The starting design is a nanobody that sits against the DNA-binding-domain-containing protein of the bacterial methylated-DNA-[protein]-cysteine S-methyltransferase family shown below. All structures and binding outcomes here come from computation, not measurement.

Target: MLKAGTANANYQRIWATVKAIPRGKVASYGQIADLAGLPGKARLVGRALGFAPKDLAVPWQRVINSQGKISFPPGSEYFEKQKGLLQSEEVVVLNGRIKLKQFQWQPDLTELLFTLQY

Starting design: EVQLVESGGGLVQPGRSLTLSCAASGFTVSNQYVGWYRQAPGKQRELVALIDSEKIKYADSVKGRFTISRDNAKNSIYLQMNSLRPEDTALYYCAKIDFLRRRGGAYIYIYWGQGTQVTVSS

Predicted starting complex, target first:
């Protein structure tokens, strides 16, 4: 069932972590990697988002780089899609940048522990 | 070195009770994030009970049936399991959870014991 039809355990933790980002908040690839127990694996987070099953509805738009920027080239299809989705969540996007002091997710770590599996 | 040694597992009938114990060494259990995870066959480990300083939290699946406690004098952690069900069958792990804070987030590191088997079966 879930084990047979899903990516490896690392991808499952990454997807669960990204799903935990509240509407209207953002997190960096490195932050997601750290919370998923995969420090230093920010690039793996990006790959995992590309393989996310559609039925999980993983909110990929809430993941940005550590400088608070959308990682896609400005004007590209995915840049505009991510920007539009973030704006629909009332996240301010100016020149592809998001103010992390205002919008960065600061999770309740103990509650997150009950969401993650190891 | 951090070590966690679980004991008290066994085979029990549904509806019965069992107490798990965890002897900790290499750290004091007071003021630490400690808890119990379980792993059913073919599944990943899930947190069932956590002590966060003096605050206690449980997974929904065990609320009202399981009670976590700690004895600072014996440097030990316990899990009282009442009204056991077949779905509680799992390898139970005592755990110490460290949150390693960094700029922009936190890294979660978990120390595990070897586990103690609980089997709930007629």
């Amino acid at each position: 069932m879930l084990k047979a039809g899903t990516a490896n355990a690392n991808y499952q933790r990454i997807w669960a972590t990204v799903k935990a980002i509240p509407r209207g908040k953002v997190a960096s690839y490195g932050q997601i990697a750290d919370l998923a127990g995969l420090p230093g694996k920010a690039r793996l987070v990006g790959r995992a988002l590309g393989f996310a099953p559609k039925d999980l509805a993983v909110p990929w738009q809430r993941v940005i780089n550590s400088q608070g920027k959308i990682s896609f080239p400005p004007g590209s299809e995915y840049f505009e899609k991510q920007k539009g989705l973030l704006q629909s969540e009332e996240v301010v996007v100016l020149n592809g940048r998001i103010k992390l002091k205002q919008f960065q997710w600061q999770p309740d770590l103990t509650e997150l522990l009950f969401t993650l599996q190891y | 070195e951090v070590q966690l040694v679980e004991s008290g597992g066994g085979l029990v009938q549904p509806g019965r009770s069992l107490t798990l114990s965890c002897a900790a060494s290499g750290f004091t259990v007071s003021n630490q994030y400690v808890g119990w995870y379980r792993q059913a066959p073919g599944k990943q480990r899930e947190l069932v009970a956590l002590i966060d300083s003096e605050k206690i939290k449980y997974a929904d699946s065990v609320k009202g049936r399981f009670t976590i406690s700690r004895d600072n004098a014996k440097n030990s952690i316990y899990l009282q399991m009442n009204s056991l069900r077949p779905e509680d069958t799992a390898l139970y792990y005592c755990a110490k959870i460290d949150f390693l804070r960094r700029r922009g987030g936190a890294y979660i590191y978990i120390y595990w014991g070897q586990g103690t088997q609980v089997t709930v079966s007629s």

Numbering runs sequentially along each chain, and residues belong to the binder unless marked as the target's. The three binding loops, CDR1 to CDR3, gather around a target helix bearing L109, T110, L113 and F114. CDR3 also reaches target D34 and L35 on another helix, while I110 and several framework residues meet the target's terminal Y118.

## Step 1

What follows from K57→V in CDR2 and I110→V in CDR3?

Result: A large predicted loss. V57 still touches target F114 but cannot supply lysine's hydrogen bond to target T110 or salt bridge to target E111. V110, one carbon shorter than isoleucine, loses target Y118.

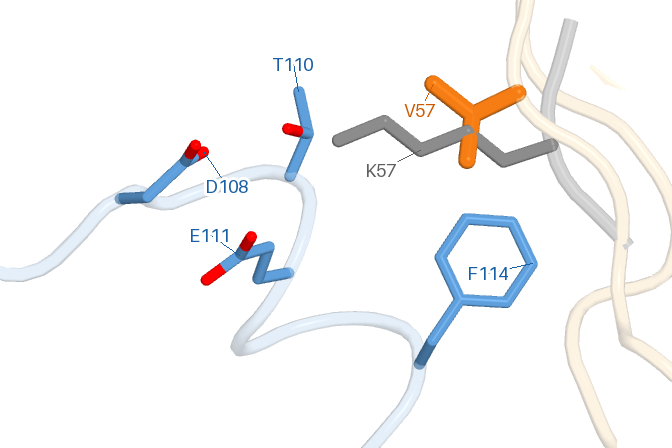
K57→V near target T110, E111 and F114, with the old side chain gray, the new one orange and target residues blue. These views use one predicted model apiece and draw its polar contacts as dashes; the text follows the consensus of the predictions, so the two can differ.

## Step 2

How do D52→E in CDR2 and F99→W in CDR3 fare?

Result: They come out behind in the prediction. F99 lies against target L109, T110 and L113, whereas the larger tryptophan meets target L35 and L109. E52 gives up aspartate's faint contact with target T110.

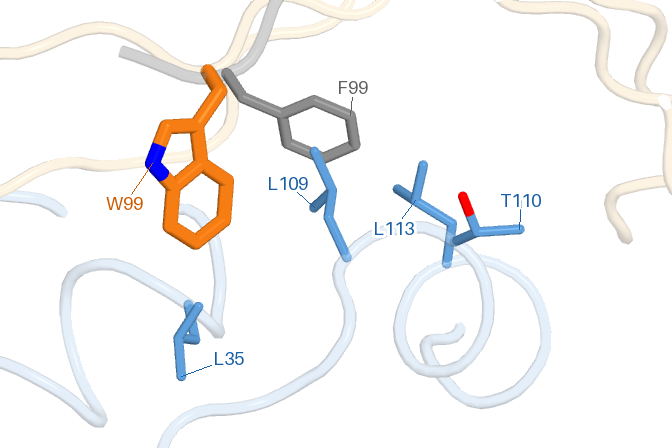
F99→W among target L35, L109, T110 and L113.

## Step 3

What if F99→W is paired with A59→L in CDR2?

Result: The calculation disfavors the pair. W99 keeps target L109 and L113 but loses target T110, and L59 only grazes target F114, where alanine sits snugly. Extra bulk may unseat the binder, since R45 also loses its backbone hydrogen bond to target Y118.

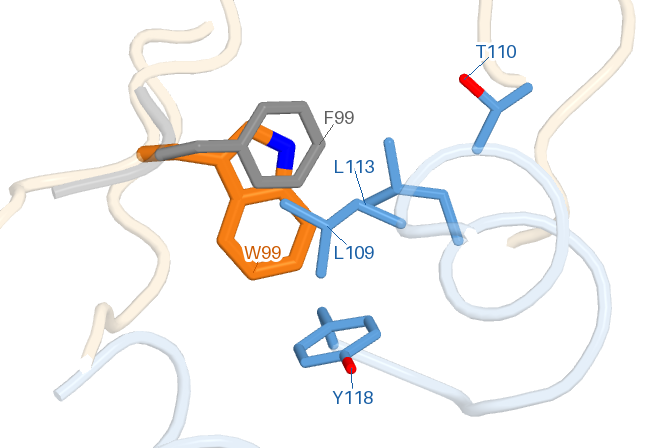
F99→W with target L109, T110, L113 and Y118.

## Step 4

What do Y58→S in CDR2 and I108→R in CDR3 do?

Result: They are predicted to be harmless, but bring no gain and are not kept. R108 trades nonpolar contacts with target L35 and L113 for contact with target Y118 and a hydrogen bond to the target's L116 backbone, perhaps an even exchange. Position 58 stays peripheral.

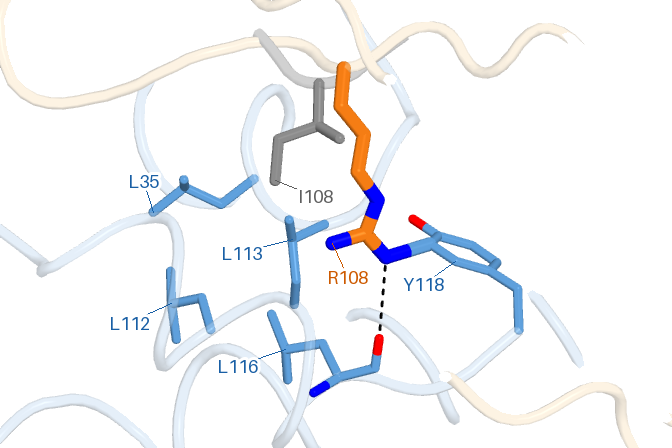
I108→R near target L35, L113, L116 and Y118.

## Step 5

How does the design respond to I97→E, F99→W, G105→L and I110→F, all in CDR3?

Result: It falls far behind in the prediction. No reliable binding arrangement emerges, so the new contacts are unknown. Putting a charge where I97 meets the nonpolar target L113 is plausibly costly, but no single replacement can be blamed.

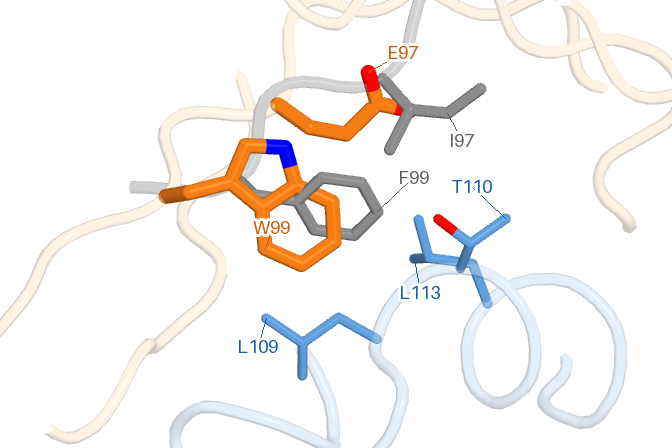
F99→W and I97→E beside target L109, T110 and L113.

## Step 6

What comes of R102→N and I110→S in CDR3?

Result: These replacements are predicted to be very harmful. Neutral asparagine cannot reproduce arginine's salt bridge to target D34, and the small, polar serine loses isoleucine's contact with target Y118.

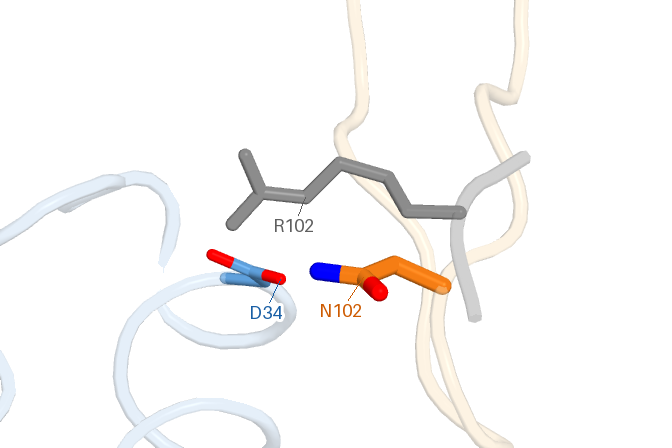
R102→N beside target D34.

## Step 7

Where do Y58→L in CDR2 and Y107→A in CDR3 leave the design?

Result: It comes out ahead in the prediction and becomes the best design so far. Y107 touches target D34, G37 and P39, while the much smaller alanine keeps only the first. Position 58 skims target F114 either way. These contacts do not explain the gain.

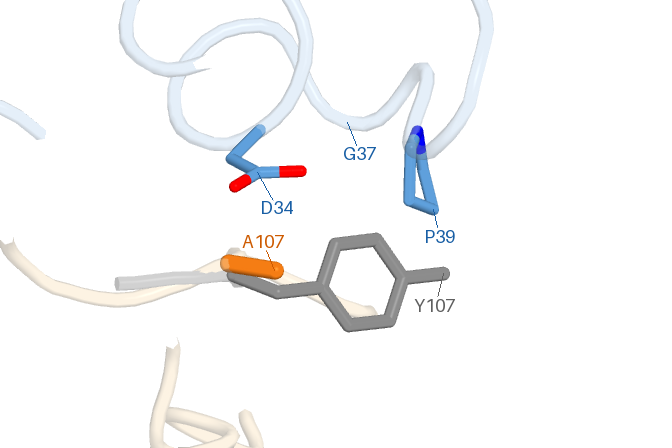
Y107→A near target D34, G37 and P39.

## Step 8

With L58 and A107 in place, what do Y33→N in CDR1 and R102→T in CDR3 change?

Result: The prediction is about level, and neither is kept. N33 loses the ring's contact with target T110. T102 replaces the salt bridge to target D34 with a hydrogen bond, which may be an adequate substitute.

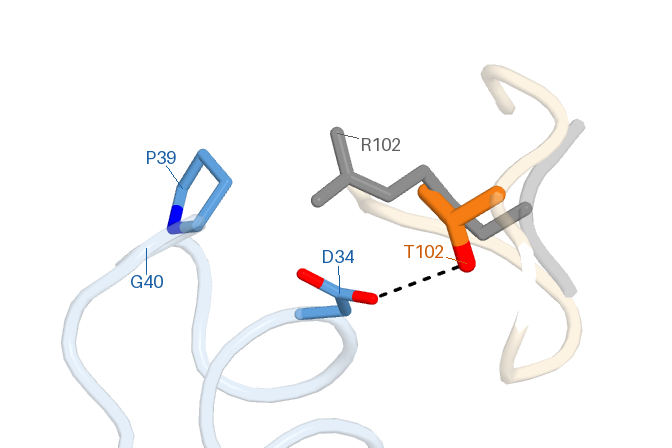
R102→T with target D34, P39 and G40.

## Step 9

What is the effect of F99→P and I108→F in CDR3?

Result: The calculation strongly disfavors them. Proline surrenders nearly all of the aromatic ring's contact with target L109, T110 and L113. F108 reaches target Y118 but loses target L35 and the backbone hydrogen bond that I108 now makes with target D34.

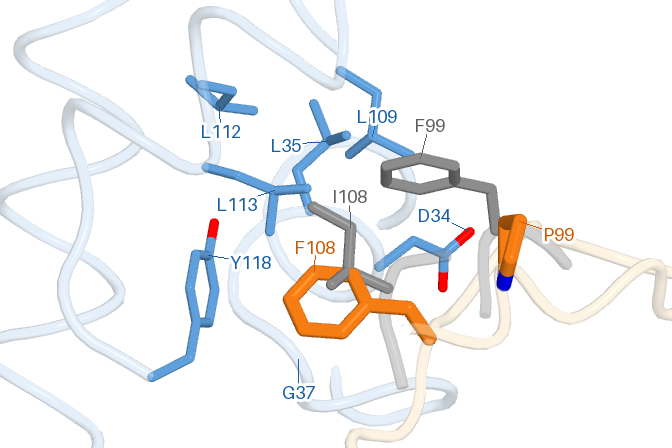
I108→F and F99→P among target D34, L35, L109, L113 and Y118.

## Step 10

How do I108→L and I110→L in CDR3 compare with the best design so far?

Result: They come out far behind in the prediction. L108 exchanges target L35 for target Y118, which L110 still touches, and K57 loses its hydrogen bond to target T110. Leucine and isoleucine are equal in size, so branching probably matters at one or both positions.

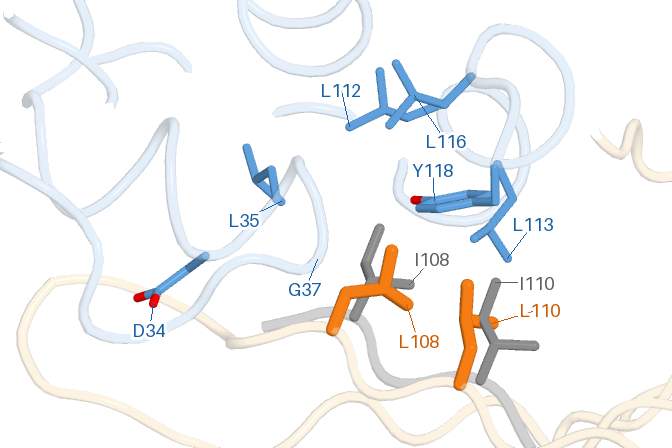
I108→L and I110→L near target D34, L35, L113 and Y118.

## Step 11

What happens with L58→M in CDR2 and I110→T in CDR3?

Result: The predicted loss is large. Position 58 remains marginal to target F114. Threonine branches like isoleucine but is shorter and more polar, and both it and framework Y37 lose contact with target Y118.

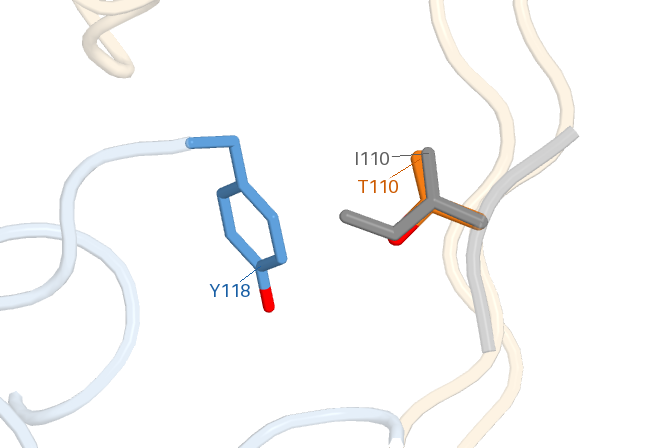
I110→T beside target Y118.

## Step 12

How do L50→I and A59→M in CDR2 fare alongside I97→V and F99→Y in CDR3?

Result: Together they are predicted to be very harmful. M59 and V97 keep their partners, but I50 loses target T110. Y99 gains a hydrogen bond to the target's L109 backbone while leaving target T110 and L113. Thinner coverage of this helix may be the cost.

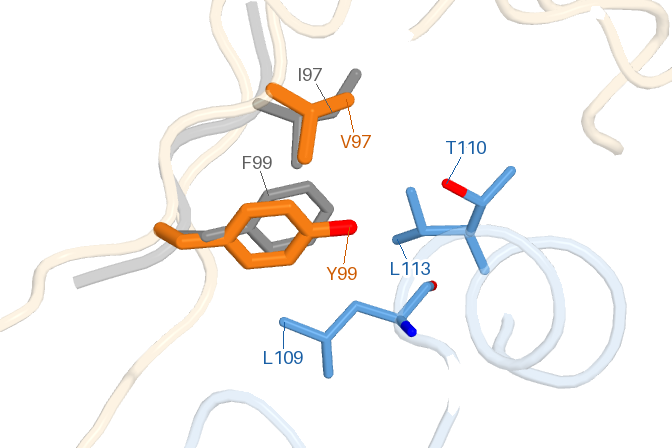
F99→Y and I97→V with target L109, T110 and L113.

## Step 13

What about L58→M in CDR2 with I108→F in CDR3?

Result: A predicted loss. M58 hardly meets the target, while F108 spreads across target L35, L109, L112, L113 and L116 but forfeits the backbone hydrogen bond to target D34. Broader nonpolar contact apparently does not guarantee a better fit.

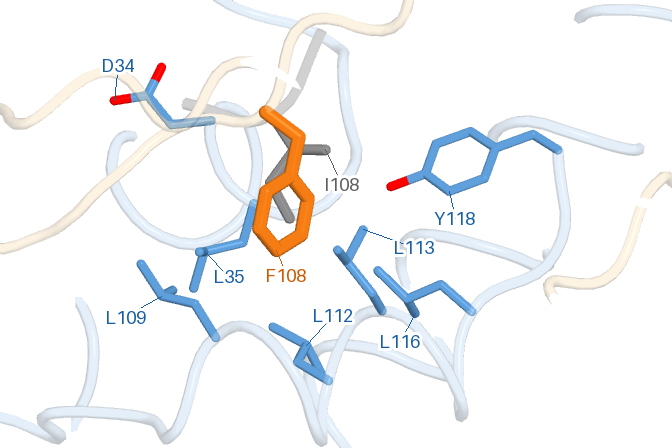
I108→F among target D34, L35, L109, L112, L113 and L116.

## Step 14

What do I97→Y and A106→N in CDR3 bring?

Result: The pair is strongly disfavored by the calculation. The bulkier Y97 still meets target L113, but polar N106 leaves the nonpolar target L109 and merely brushes target D34 and L35. Crowding, polarity or both could be responsible.

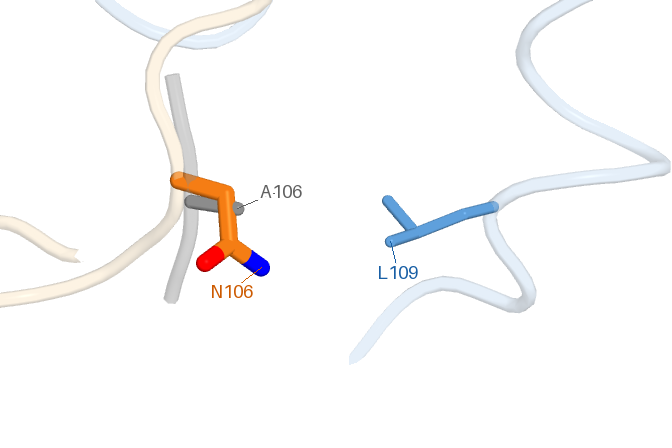
A106→N beside target L109.

## Step 15

Where do L50→V in CDR2 and R102→S in CDR3 lead?

Result: To a large predicted loss. The shorter V50 retains target F114 but no longer reaches target T110, and S102 loses the salt bridge to target D34. The binder shifts, and a new salt bridge from K55 to target D108 seemingly fails to compensate.

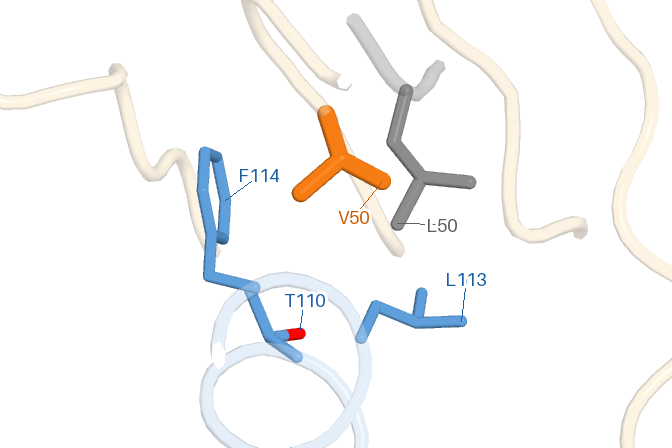
L50→V near target T110, L113 and F114.

## Step 16

What follows from Y33→F in CDR1 and A106→T in CDR3?

Result: They are predicted to be helpful, and both join the best design so far. Position 33 still meets target T110, and position 106 target L109. Threonine's methyl-bearing branch may fit that leucine more closely, but the unchanged partners leave the cause open.

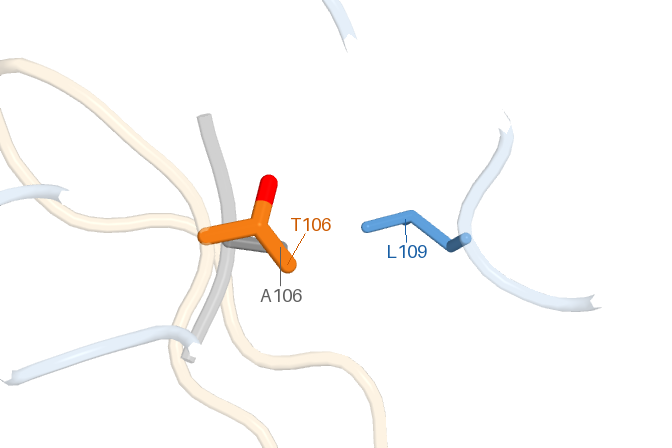
A106→T beside target L109.

## Step 17

How do F33→Y in CDR1, K57→Y in CDR2, and R102→D and T106→W in CDR3 perform?

Result: The design drops far behind in the prediction. Y57 loses lysine's hydrogen bond to target T110 and salt bridge to target E111. D102 puts a negative charge beside target D34, probably turning attraction into repulsion. Y33 and W106 keep the existing partners.

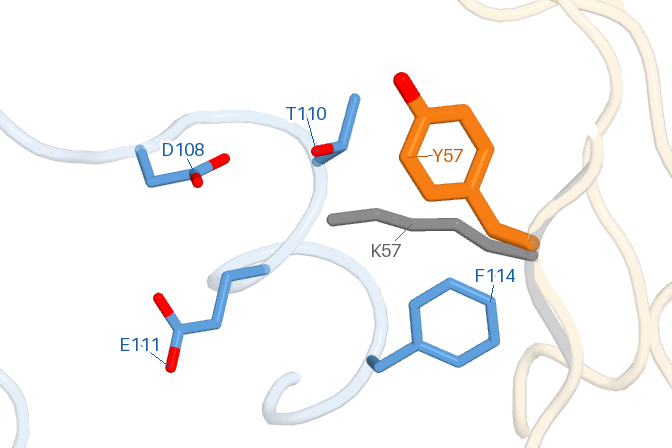
K57→Y near target D108, T110, E111 and F114.

## Step 18

What comes of F33→Y in CDR1, L58→R in CDR2, and G104→S and Y109→H in CDR3?

Result: The calculation favors the set, and all four are kept. S104 exchanges glycine's backbone hydrogen bond to target Q104 for contact with target G30 and a hydrogen bond to target D34, which the G105 backbone now bonds to as well. H109 leaves target P39, Y33 stays on target T110, and R58 remains peripheral. The added hydrogen bonding may explain the gain, though no replacement is tested alone.

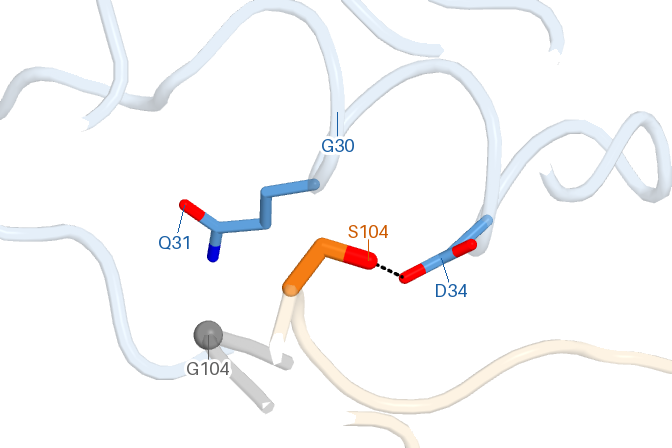
G104→S with target G30, Q31 and D34.

## The final design

The overall best design comes from step 18: EVQLVESGGGLVQPGRSLTLSCAASGFTVSNQYVGWYRQAPGKQRELVALIDSEKIKRADSVKGRFTISRDNAKNSIYLQMNSLRPEDTALYYCAKIDFLRRRSGTAIHIYWGQGTQVTVSS

It differs from the start by Y58→R, G104→S, A106→T, Y107→A and Y109→H. It comes out far ahead of the start in the prediction, with a confidently modelled interface.

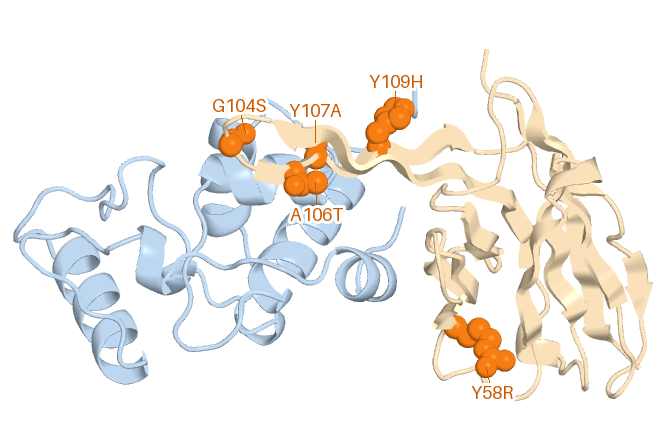
The whole final complex, with the target pale blue, the binder pale orange and side chains that differ from the start as orange spheres.

## What this target wants

The predictions favor closely fitted nonpolar side chains against the target helix from L109 to F114: L47, L50, A59, I97 and F99, with an aromatic ring at 33 and a compact residue such as threonine at 106. They also favor isoleucine at 108, against target L35 and L113, and at 110, where it joins framework Y37, Q44, R45 and W112 around target Y118. Every step that replaces I110 gives a large predicted loss.

Around this core, the calculation favors lysine at 57, bonded to target T110, and polar partners for target D34: R102, S104 and the backbones of G105 and I108. Threonine at 102 and arginine at 108 appear tolerable, and position 58 accepts varied side chains.

The predictions disfavor designs with acidic residues at 97 or 102, bulkier residues at 59, or replacements of L50, K57 or F99. Because replacements always come in groups, these preferences for single positions remain inferences.